# A helical minibinder against a Neisseria Sel1 repeat protein

The target is a Sel1 repeat family protein from Neisseria sp. 3986, and the sequence used may represent just one domain.

Target sequence: MNFTPRKLLAPAAAALLCLSAPAPAGPADFKAAETAYESGNYTETFRLLLPEAGQGDAVAQYLIGVKYMTGDGVPQDYGQALTWFRKAAEQGAAIAQITIGAMYFSGEGVPQDFAQAFTWYRKAAEQGVARAQYSIGTMYALGKGVQQDFGQARFWLQKAAQNKNQEARNAALSALNDLNQMGR

The starting binder has 66 residues: MKYLADIIFDMISYILKSEAEDEELIDFFLDTIENLFNNSALKDEKKLKKIAKKFKKFIKKKKKKK

The predicted pose of the binder on its target:
Amino acid sequence: MNFTPRKLLAPAAAALLCLSAPAPAGPADFKAAETAYESGNYTETFRLLLPEAGQGDAVAQYLIGVKYMTGDGVPQDYGQALTWFRKAAEQGAAIAQITIGAMYFSGEGVPQDFAQAFTWYRKAAEQGVARAQYSIGTMYALGKGVQQDFGQARFWLQKAAQNKNQEARNAALSALNDLNQMGR
Amino acid sequence: MKYLADIIFDMISYILKSEAEDEELIDFFLDTIENLFNNSALKDEKKLKKIAKKFKKFIKKKKKKK
């Protein structure tokens, strides 16, 4: 069993990597891309993934974005990376939403823009991604990219604190404690 | 940057091969992605190697629990 068809993925994995659309047309092409990757043939990996990405496969779109971001198998091009990440993110791929959010938050590959970072993190947070919930919670607390709002900060940090992810939960609890110490 | 692509591809490949829903693994991966940008790790091979080692340890730990 070399590949799991997309409709067999657990709902959380599908939501985080790609939409629960019909199964991708080319599981065999992804296996070939994986084999090329494991052989160190990164140019071939890009060549095999690109048609799948063009056909709307969100995982392929994200991976093509990564190859443009890193220059792995193609010349580095953050503009193209963002274009492909956006395609995956608009299909609901939380990993792409987090990546775009982090690009805007850090200013890596794009001019820093906290309002854009907030917008993309918000989409992932609404899908239940604890790290994104923590991020927009702290952005509300600090007024980064959004008007400062301690009520909204506490709301999102409390959601992150209920998550199974121990690191995100611990970070959210620490942030909530900081708010409590400030009387907020 | 080759380390970054390797880390991301390995994480996604492992998640796609997983038969069981593993929210902890997925959340760990998403935390790792954001930390790559926020810790200036994208261009720092030492930080990238540390992240790759942390991911491999996490995966090894998950396999032992199953």
């Amino acid at each position: 069993m070399n590949f799991t068809p997309r409709k067999l993925l657990a709902p959380a994995a599908a939501a985080l990597l790609c939409l629960s659309a019909p199964a991708p047309a080319g599981p065999a092409d992804f296996k070939a891309a994986e084999t090329a990757y494991e052989s160190g043939n990164y140019t071939e990996t890009f060549r095999l993934l690109l048609p799948e990405a063009g056909q709307g496969d969100a995982v392929a779109q994200y991976l093509i974005g990564v190859k443009y971001m890193t220059g792995d198998g193609v010349p580095q091009d953050y503009g193209q990376a963002l274009t492909w990440f956006r395609k995956a993110a608009e299909q609901g791929a939380a990993i792409a939403q987090i990546t775009i959010g982090a690009m805007y938050f850090s200013g890596e590959g794009v001019p820093q823009d906290f309002a854009q970072a907030f917008t993309w993190y918000r989409k992932a947070a609404e899908q239940g991604v604890a790290r994104a919930q923590y991020s927009i919670g702290t952005m509300y607390a600090l007024g980064k990219g959004v008007q400062q709002d301690f009520g909204q900060a506490r709301f999102w940090l409390q959601k992150a604190a209920q998550n199974k992810n121990q690191e995100a939960r611990n970070a959210a609890l620490s942030a909530l404690n900081d708010l409590n110490q400030m009387g907020r | 940057m080759k380390y970054l692509a390797d880390i991301i591809f390995d994480m996604i490949s492992y998640i796609l091969k997983s038969e069981a829903e593993d929210e902890e693994l997925i959340d760990f991966f998403l935390d790792t992605i954001e930390n790559l940008f926020n810790n200036s790790a994208l261009k720092d091979e030492k930080k990238l190697k540390k992240i790759a080692k942390k991911f491999k340890k996490f995966i090894k730990k998950k396999k032992k629990k199953k």

The site is largely helical, mixing nonpolar target residues such as Leu63, Ile95 and Met103 with tyrosines and charged groups. The binder meets it mainly through its first two helices. All structures and outcomes here come from calculation, not experiment. Each variant is compared with the reference, the best design up to that point.

## Leucine 16 to arginine

This mutation is predicted to be neutral. In the binder's first helix, Leu16 rests against target Phe30 and Val59. Arginine keeps Phe30 and exchanges Val59 for target Leu19, so its long aliphatic stem may substitute adequately for leucine. The starting design remains the reference.

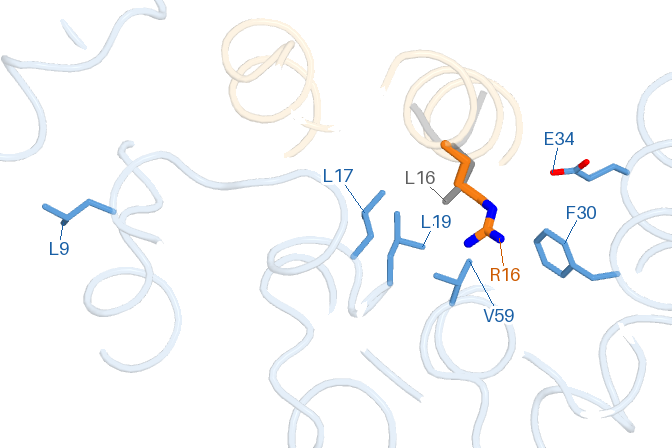
Leucine 16 to arginine near target Leu19, Phe30 and Val59, with the old side chain gray, the new one orange and target residues blue. In every panel, a dashed line is a polar contact in that particular model; the text goes by what most predictions agree on, which may be fewer bonds.

## Serine 13 to proline, glutamate 34 to glutamine, lysine 54 to glutamate

The calculation strongly disfavors this variant and cannot place it reliably. In the reference, binder Ser13 hydrogen-bonds to target Glu34, while the binder's own Glu34 and Lys54 form salt bridges with target Arg131 and Glu167, respectively. Proline could distort the first helix, and the other mutations remove complementary charges, but their effects cannot be separated.

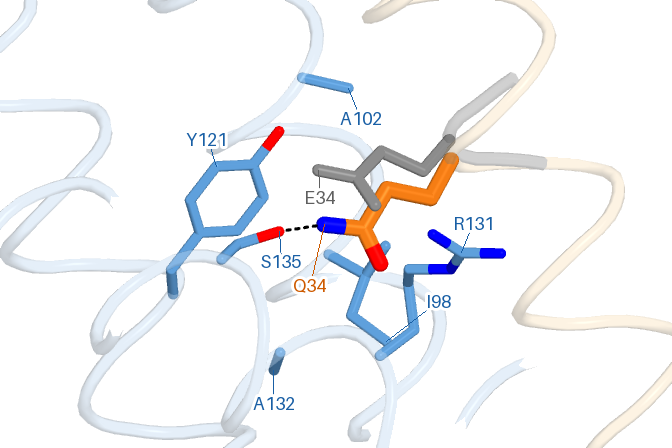
Glutamate 34 to glutamine, with target Tyr121, Arg131 and Ser135.

## Isoleucine 15 to phenylalanine

The prediction is essentially unchanged. Both side chains lie against target Leu17 from the binder's first helix, so the larger ring finds no additional partner. The mutation is not kept.

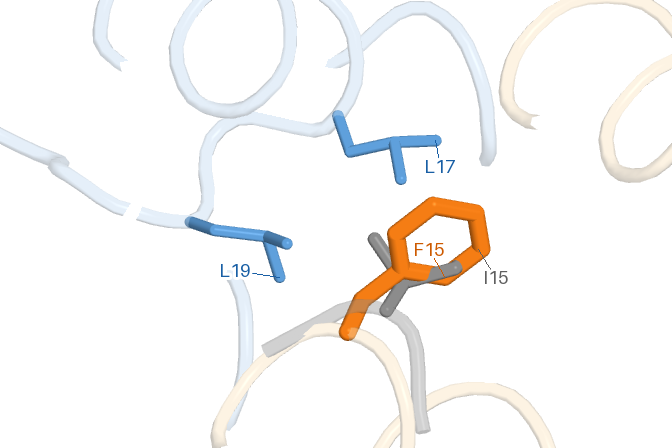
Isoleucine 15 to phenylalanine, with target Leu17 and Leu19.

## Phenylalanine 28 to leucine, phenylalanine 29 to tyrosine, aspartate 31 to valine

This variant comes out far behind in the prediction, with no dependable bound model. All three positions belong to the binder's second helix, where Phe28 grazes target Asn165, Phe29 contacts target Ile95 and Asp31 hydrogen-bonds to Asn165. Valine cannot make that bond, and tyrosine brings a hydroxyl toward a nonpolar neighbor. Either might contribute.

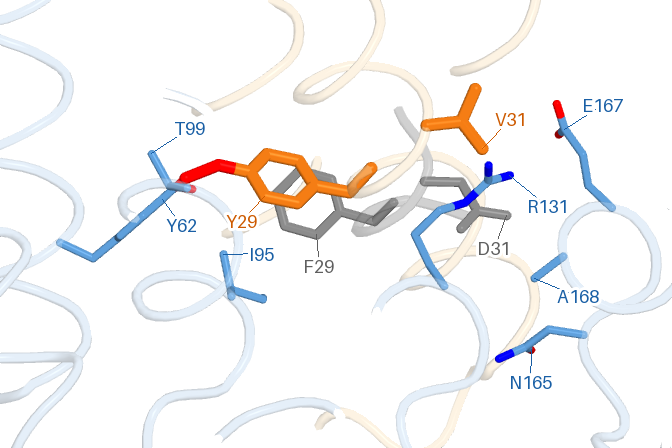
Aspartate 31 to valine and phenylalanine 29 to tyrosine, with target Ile95, Asn165 and Glu167.

## Glutamate 23 to glutamine, phenylalanine 37 to asparagine, lysine 54 to tyrosine

Together these mutations are predicted to be highly deleterious, leaving the binding mode uncertain. Binder Phe37, in the second helix, normally covers target Met69, Thr99, Ala102, Met103 and Glu108, a mostly nonpolar patch that small, polar asparagine seems ill suited to fill. The variant also removes the charges pairing binder Glu23 with target Lys164 and binder Lys54 with target Glu167.

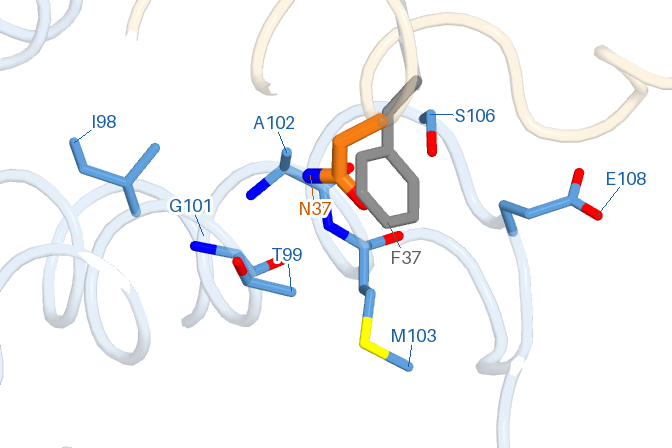
Phenylalanine 37 to asparagine, overlaid on the reference pose, with target Thr99, Ala102 and Met103.

## Isoleucine 8 to tyrosine, glutamate 21 to isoleucine, isoleucine 33 to leucine

A much weaker binder is expected, and no convincing complex emerges. In the reference, binder Ile8 meets target Val66, the binder's loop residue Glu21 touches target Ala10, and binder Ile33 sits against target Ile95 and Thr99. Altered bulk or branching might upset the helical packing, although the contacts single out no cause.

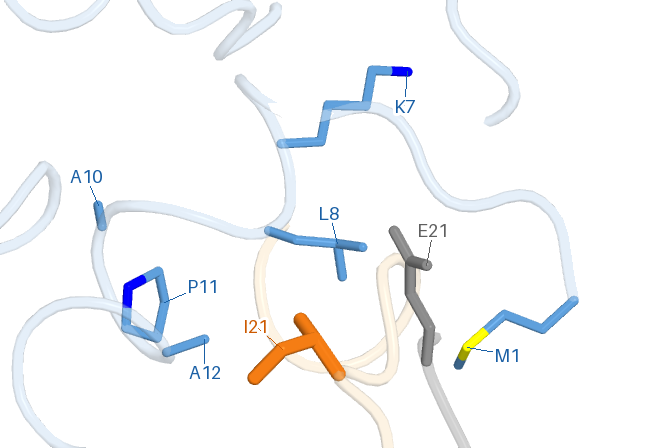
Glutamate 21 to isoleucine, with target Ala10, Pro11 and Ala12.

## Phenylalanine 29 to valine

The calculation favors this mutation, and it enters the reference. Binder Phe29 leans on target Ile95, whereas valine makes no persistent target contact. Nearby, binder Glu34 gains packing with target Ile98, and binder Phe37 gains a backbone hydrogen bond with target Ser106, while other contacts lapse. The same shifts accompany the neutral phenylalanine at position 15, so the contacts do not explain the gain.

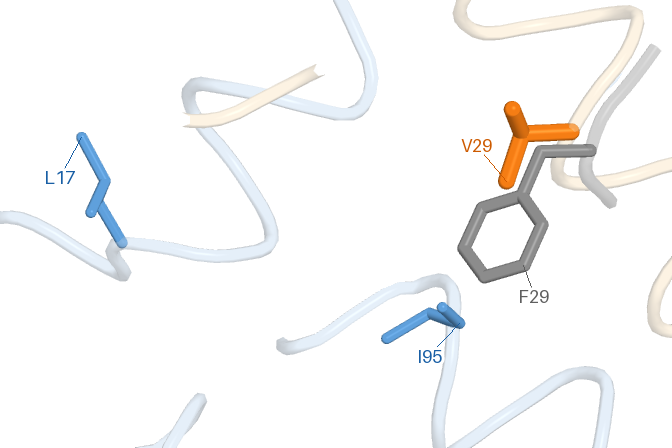
Phenylalanine 29 to valine, with target Leu17 and Ile95.

## Isoleucine 12 to valine

Shortening this side chain is predicted to be neutral. From the binder's first helix, Ile12 reaches target Tyr62, Leu63 and Ile95, while valine retains only Leu63. The extra reach appears dispensable, and the reference is unchanged.

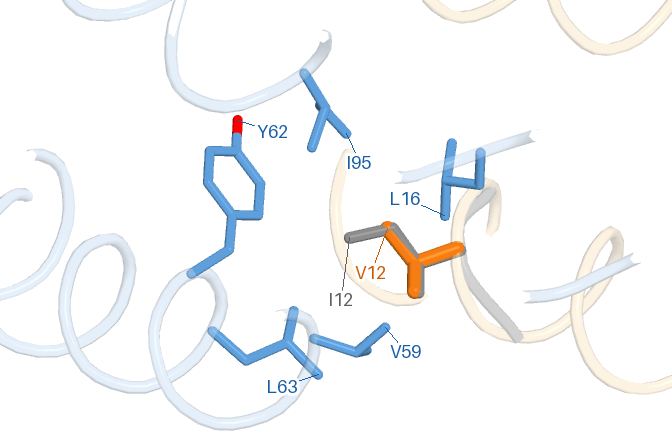
Isoleucine 12 to valine, with target Tyr62, Leu63 and Ile95.

## Phenylalanine 9 to tryptophan, isoleucine 12 to valine, isoleucine 15 to valine

This variant is expected to be a stronger binder and becomes the reference. Binder Trp9 preserves phenylalanine's contacts with target Glu34, Tyr37 and Leu63 and adds target Phe30, Ala33 and Thr45. Binder Val12 again keeps only Leu63, and Val15 touches target Leu16 where isoleucine had no lasting partner in the reference.

Since Val12 alone is neutral, fuller packing by the broad indole ring is a plausible explanation, though tryptophan is not tested apart from the valines.

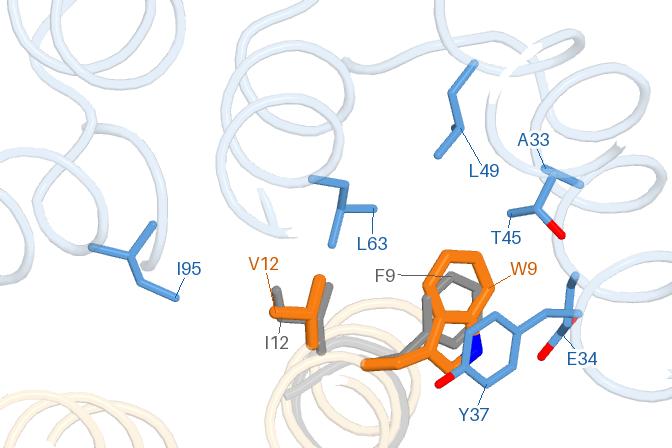
Phenylalanine 9 to tryptophan and isoleucine 12 to valine, with target Ala33, Tyr37, Thr45 and Leu63.

## Valine 29 to alanine, leucine 30 to lysine, phenylalanine 37 to methionine

The prediction puts this variant far behind and yields no trustworthy pose. Binder Val29 only brushes the target, but binder Leu30 nestles against target Ala94, Ile95 and Val129, where lysine's charge would probably be unwelcome. Methionine at 37 stays hydrophobic but lacks the flat ring that covers target Ala102 and Met103. Any of the three may share responsibility.

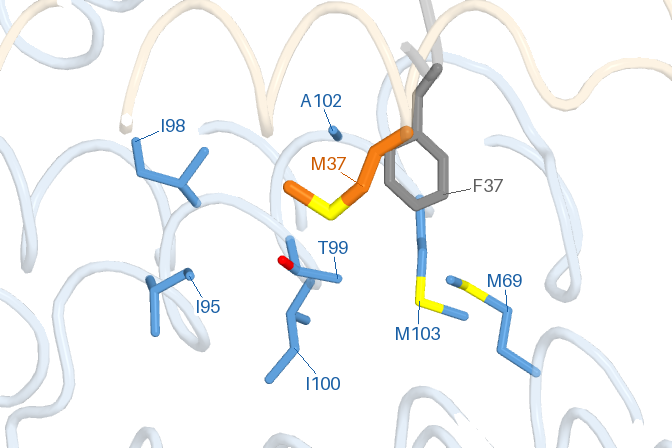
Phenylalanine 37 to methionine, overlaid on the reference pose, with target Met69, Thr99, Ala102 and Met103.

## Asparagine 35 to aspartate

The calculation shows no clear preference, so asparagine stays. In the second helix, binder Asp35 turns a glancing contact with target Arg131 into a salt bridge. That arginine already has acidic binder residues nearby, which may explain why another adds little.

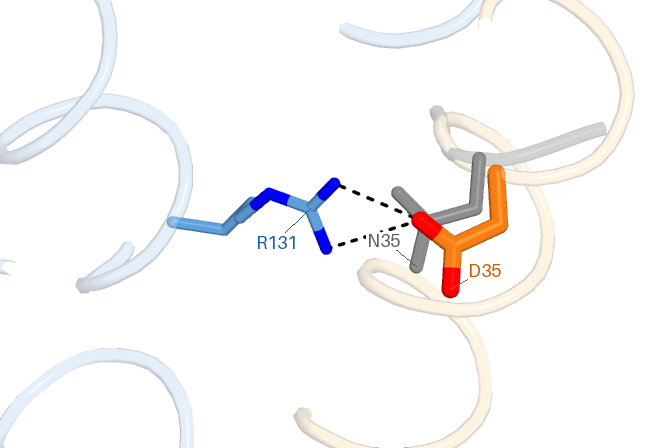
Asparagine 35 to aspartate, with target Arg131.

## Aspartate 6 to asparagine, alanine 20 to valine, leucine 30 to alanine

This combination is predicted to be severely deleterious. Binder Asn6 maintains aspartate's hydrogen bonding to target Tyr37, and Val20, in a binder loop, merely skims target Ala13. The conspicuous loss is at binder position 30, where leucine's packing against target Ala94, Ile95 and Val129 gives way to faint contacts. An underfilled hydrophobic patch is the likeliest cause, though the mutation is not isolated.

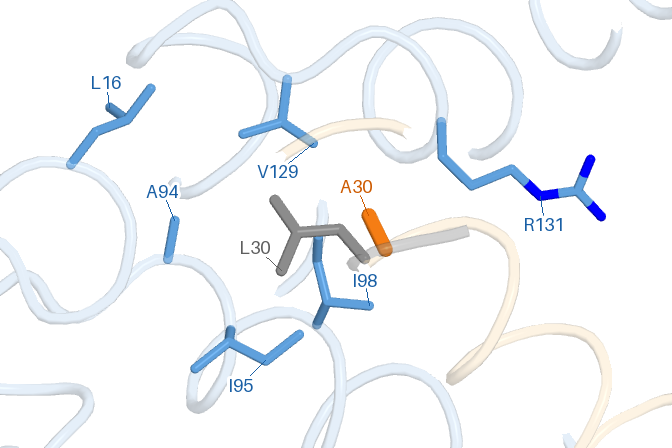
Leucine 30 to alanine, with target Ala94, Ile95 and Val129.

## Leucine 16 to arginine, asparagine 38 to leucine, lysine 43 to arginine

These mutations come out ahead in the prediction, and all three join the reference. Binder Arg16 retains leucine's contacts with target Phe30 and Val59 and adds a salt bridge to target Asp57. Binder Leu38 offers target Phe105 a nonpolar partner in place of asparagine. In the following binder loop, Lys43 scarcely reaches target Glu108, whereas arginine forms a salt bridge with it and hydrogen-bonds to target Tyr78.

Arg16 alone is neutral in the starting design, where it lacks the Asp57 bridge, so the gain may reflect its new setting, the other mutations or both.

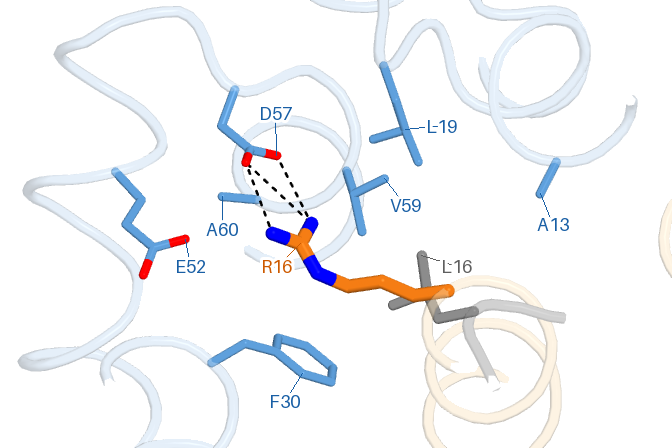
Leucine 16 to arginine, with target Phe30, Asp57 and Val59.

## Lysine 2 to tyrosine, leucine 4 to phenylalanine, leucine 42 to methionine

This variant is expected to be a weaker binder. At the start of the first helix, binder Lys2 hydrogen-bonds to target Tyr37, lies along target Tyr42 and pairs with target Asp72. Tyrosine sustains none of these interactions. Binder Phe4 and Met42 each gain contact with target Met69, but that packing apparently does not compensate.

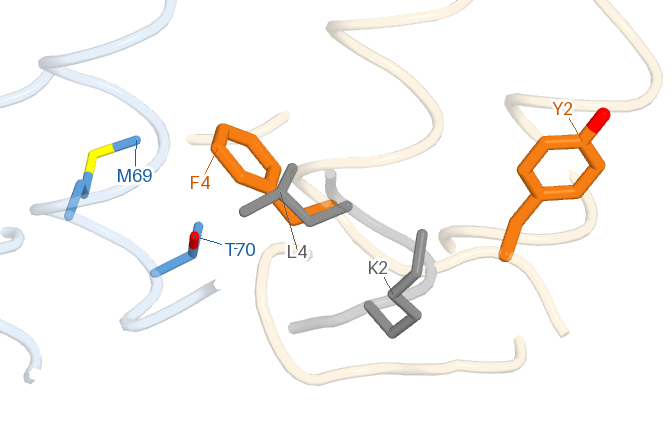
Lysine 2 to tyrosine and leucine 4 to phenylalanine, with the old binder overlaid on the new pose beside target Met69 and Thr70.

## Aspartate 6 to lysine, serine 13 to threonine, glutamate 34 to histidine

The net effect is predicted to be neutral, and the variant is not adopted. Binder Lys6 loses aspartate's hydrogen bonds to target Tyr37, and binder Thr13, like serine, makes only slight contact. Binder His34 keeps the packing with target Ile98 and hydrogen bond to target Tyr121, but gives up the bond to target Ser135 and salt bridge to target Arg131. Binder Asp31 now pairs with Arg131 and binder Lys54 with target Glu167, possibly offsetting these losses.

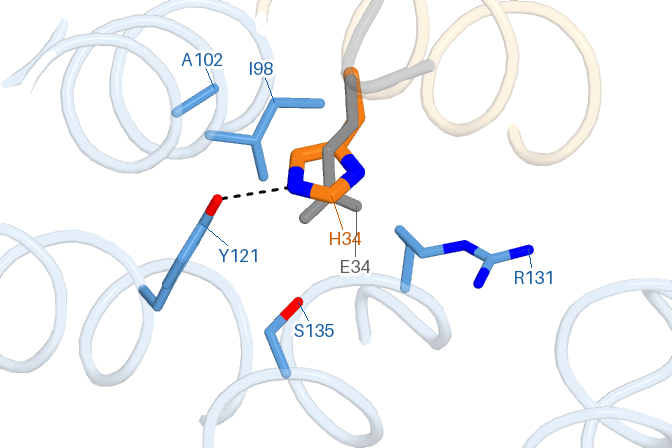
Glutamate 34 to histidine, with target Tyr121, Arg131 and Ser135.

## What the target wants from a binder

The best design overall carries Trp9, Val12, Val15, Arg16, Val29, Leu38 and Arg43. It comes out far ahead of the start in the prediction, with a confidently modelled interface.

Final sequence: MKYLADIIWDMVSYVRKSEAEDEELIDFVLDTIENLFLNSALRDEKKLKKIAKKFKKFIKKKKKKK

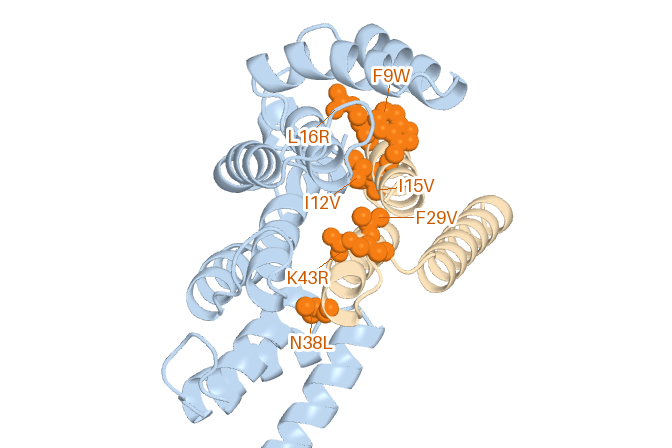
The final complex, with the target pale blue, the binder pale orange and mutated side chains as orange spheres.

The predictions favor hydrophobic anchors on both binding helices: a large aromatic at binder position 9 against target Tyr37 and Leu63, leucine at 30 against target Ile95 and Val129, and phenylalanine at 37 over target Ala102 and Met103. Valine suffices at binder position 12 and is preferred to phenylalanine at 29, while leucine at 38 suits target Phe105.

Around these anchors, the favored design places basic side chains at binder positions 2, 16 and 43, facing target Asp72, Asp57 and Glu108. Binder position 34 accommodates either glutamate or histidine, each hydrogen-bonding to target Tyr121.

The calculations argue against shrinking or charging binder Leu30, replacing Phe37, removing Lys2 or putting proline in the first helix, although each warning rests on combined mutations. Extra bulk at binder position 15 and another acid beside target Arg131 bring no predicted benefit.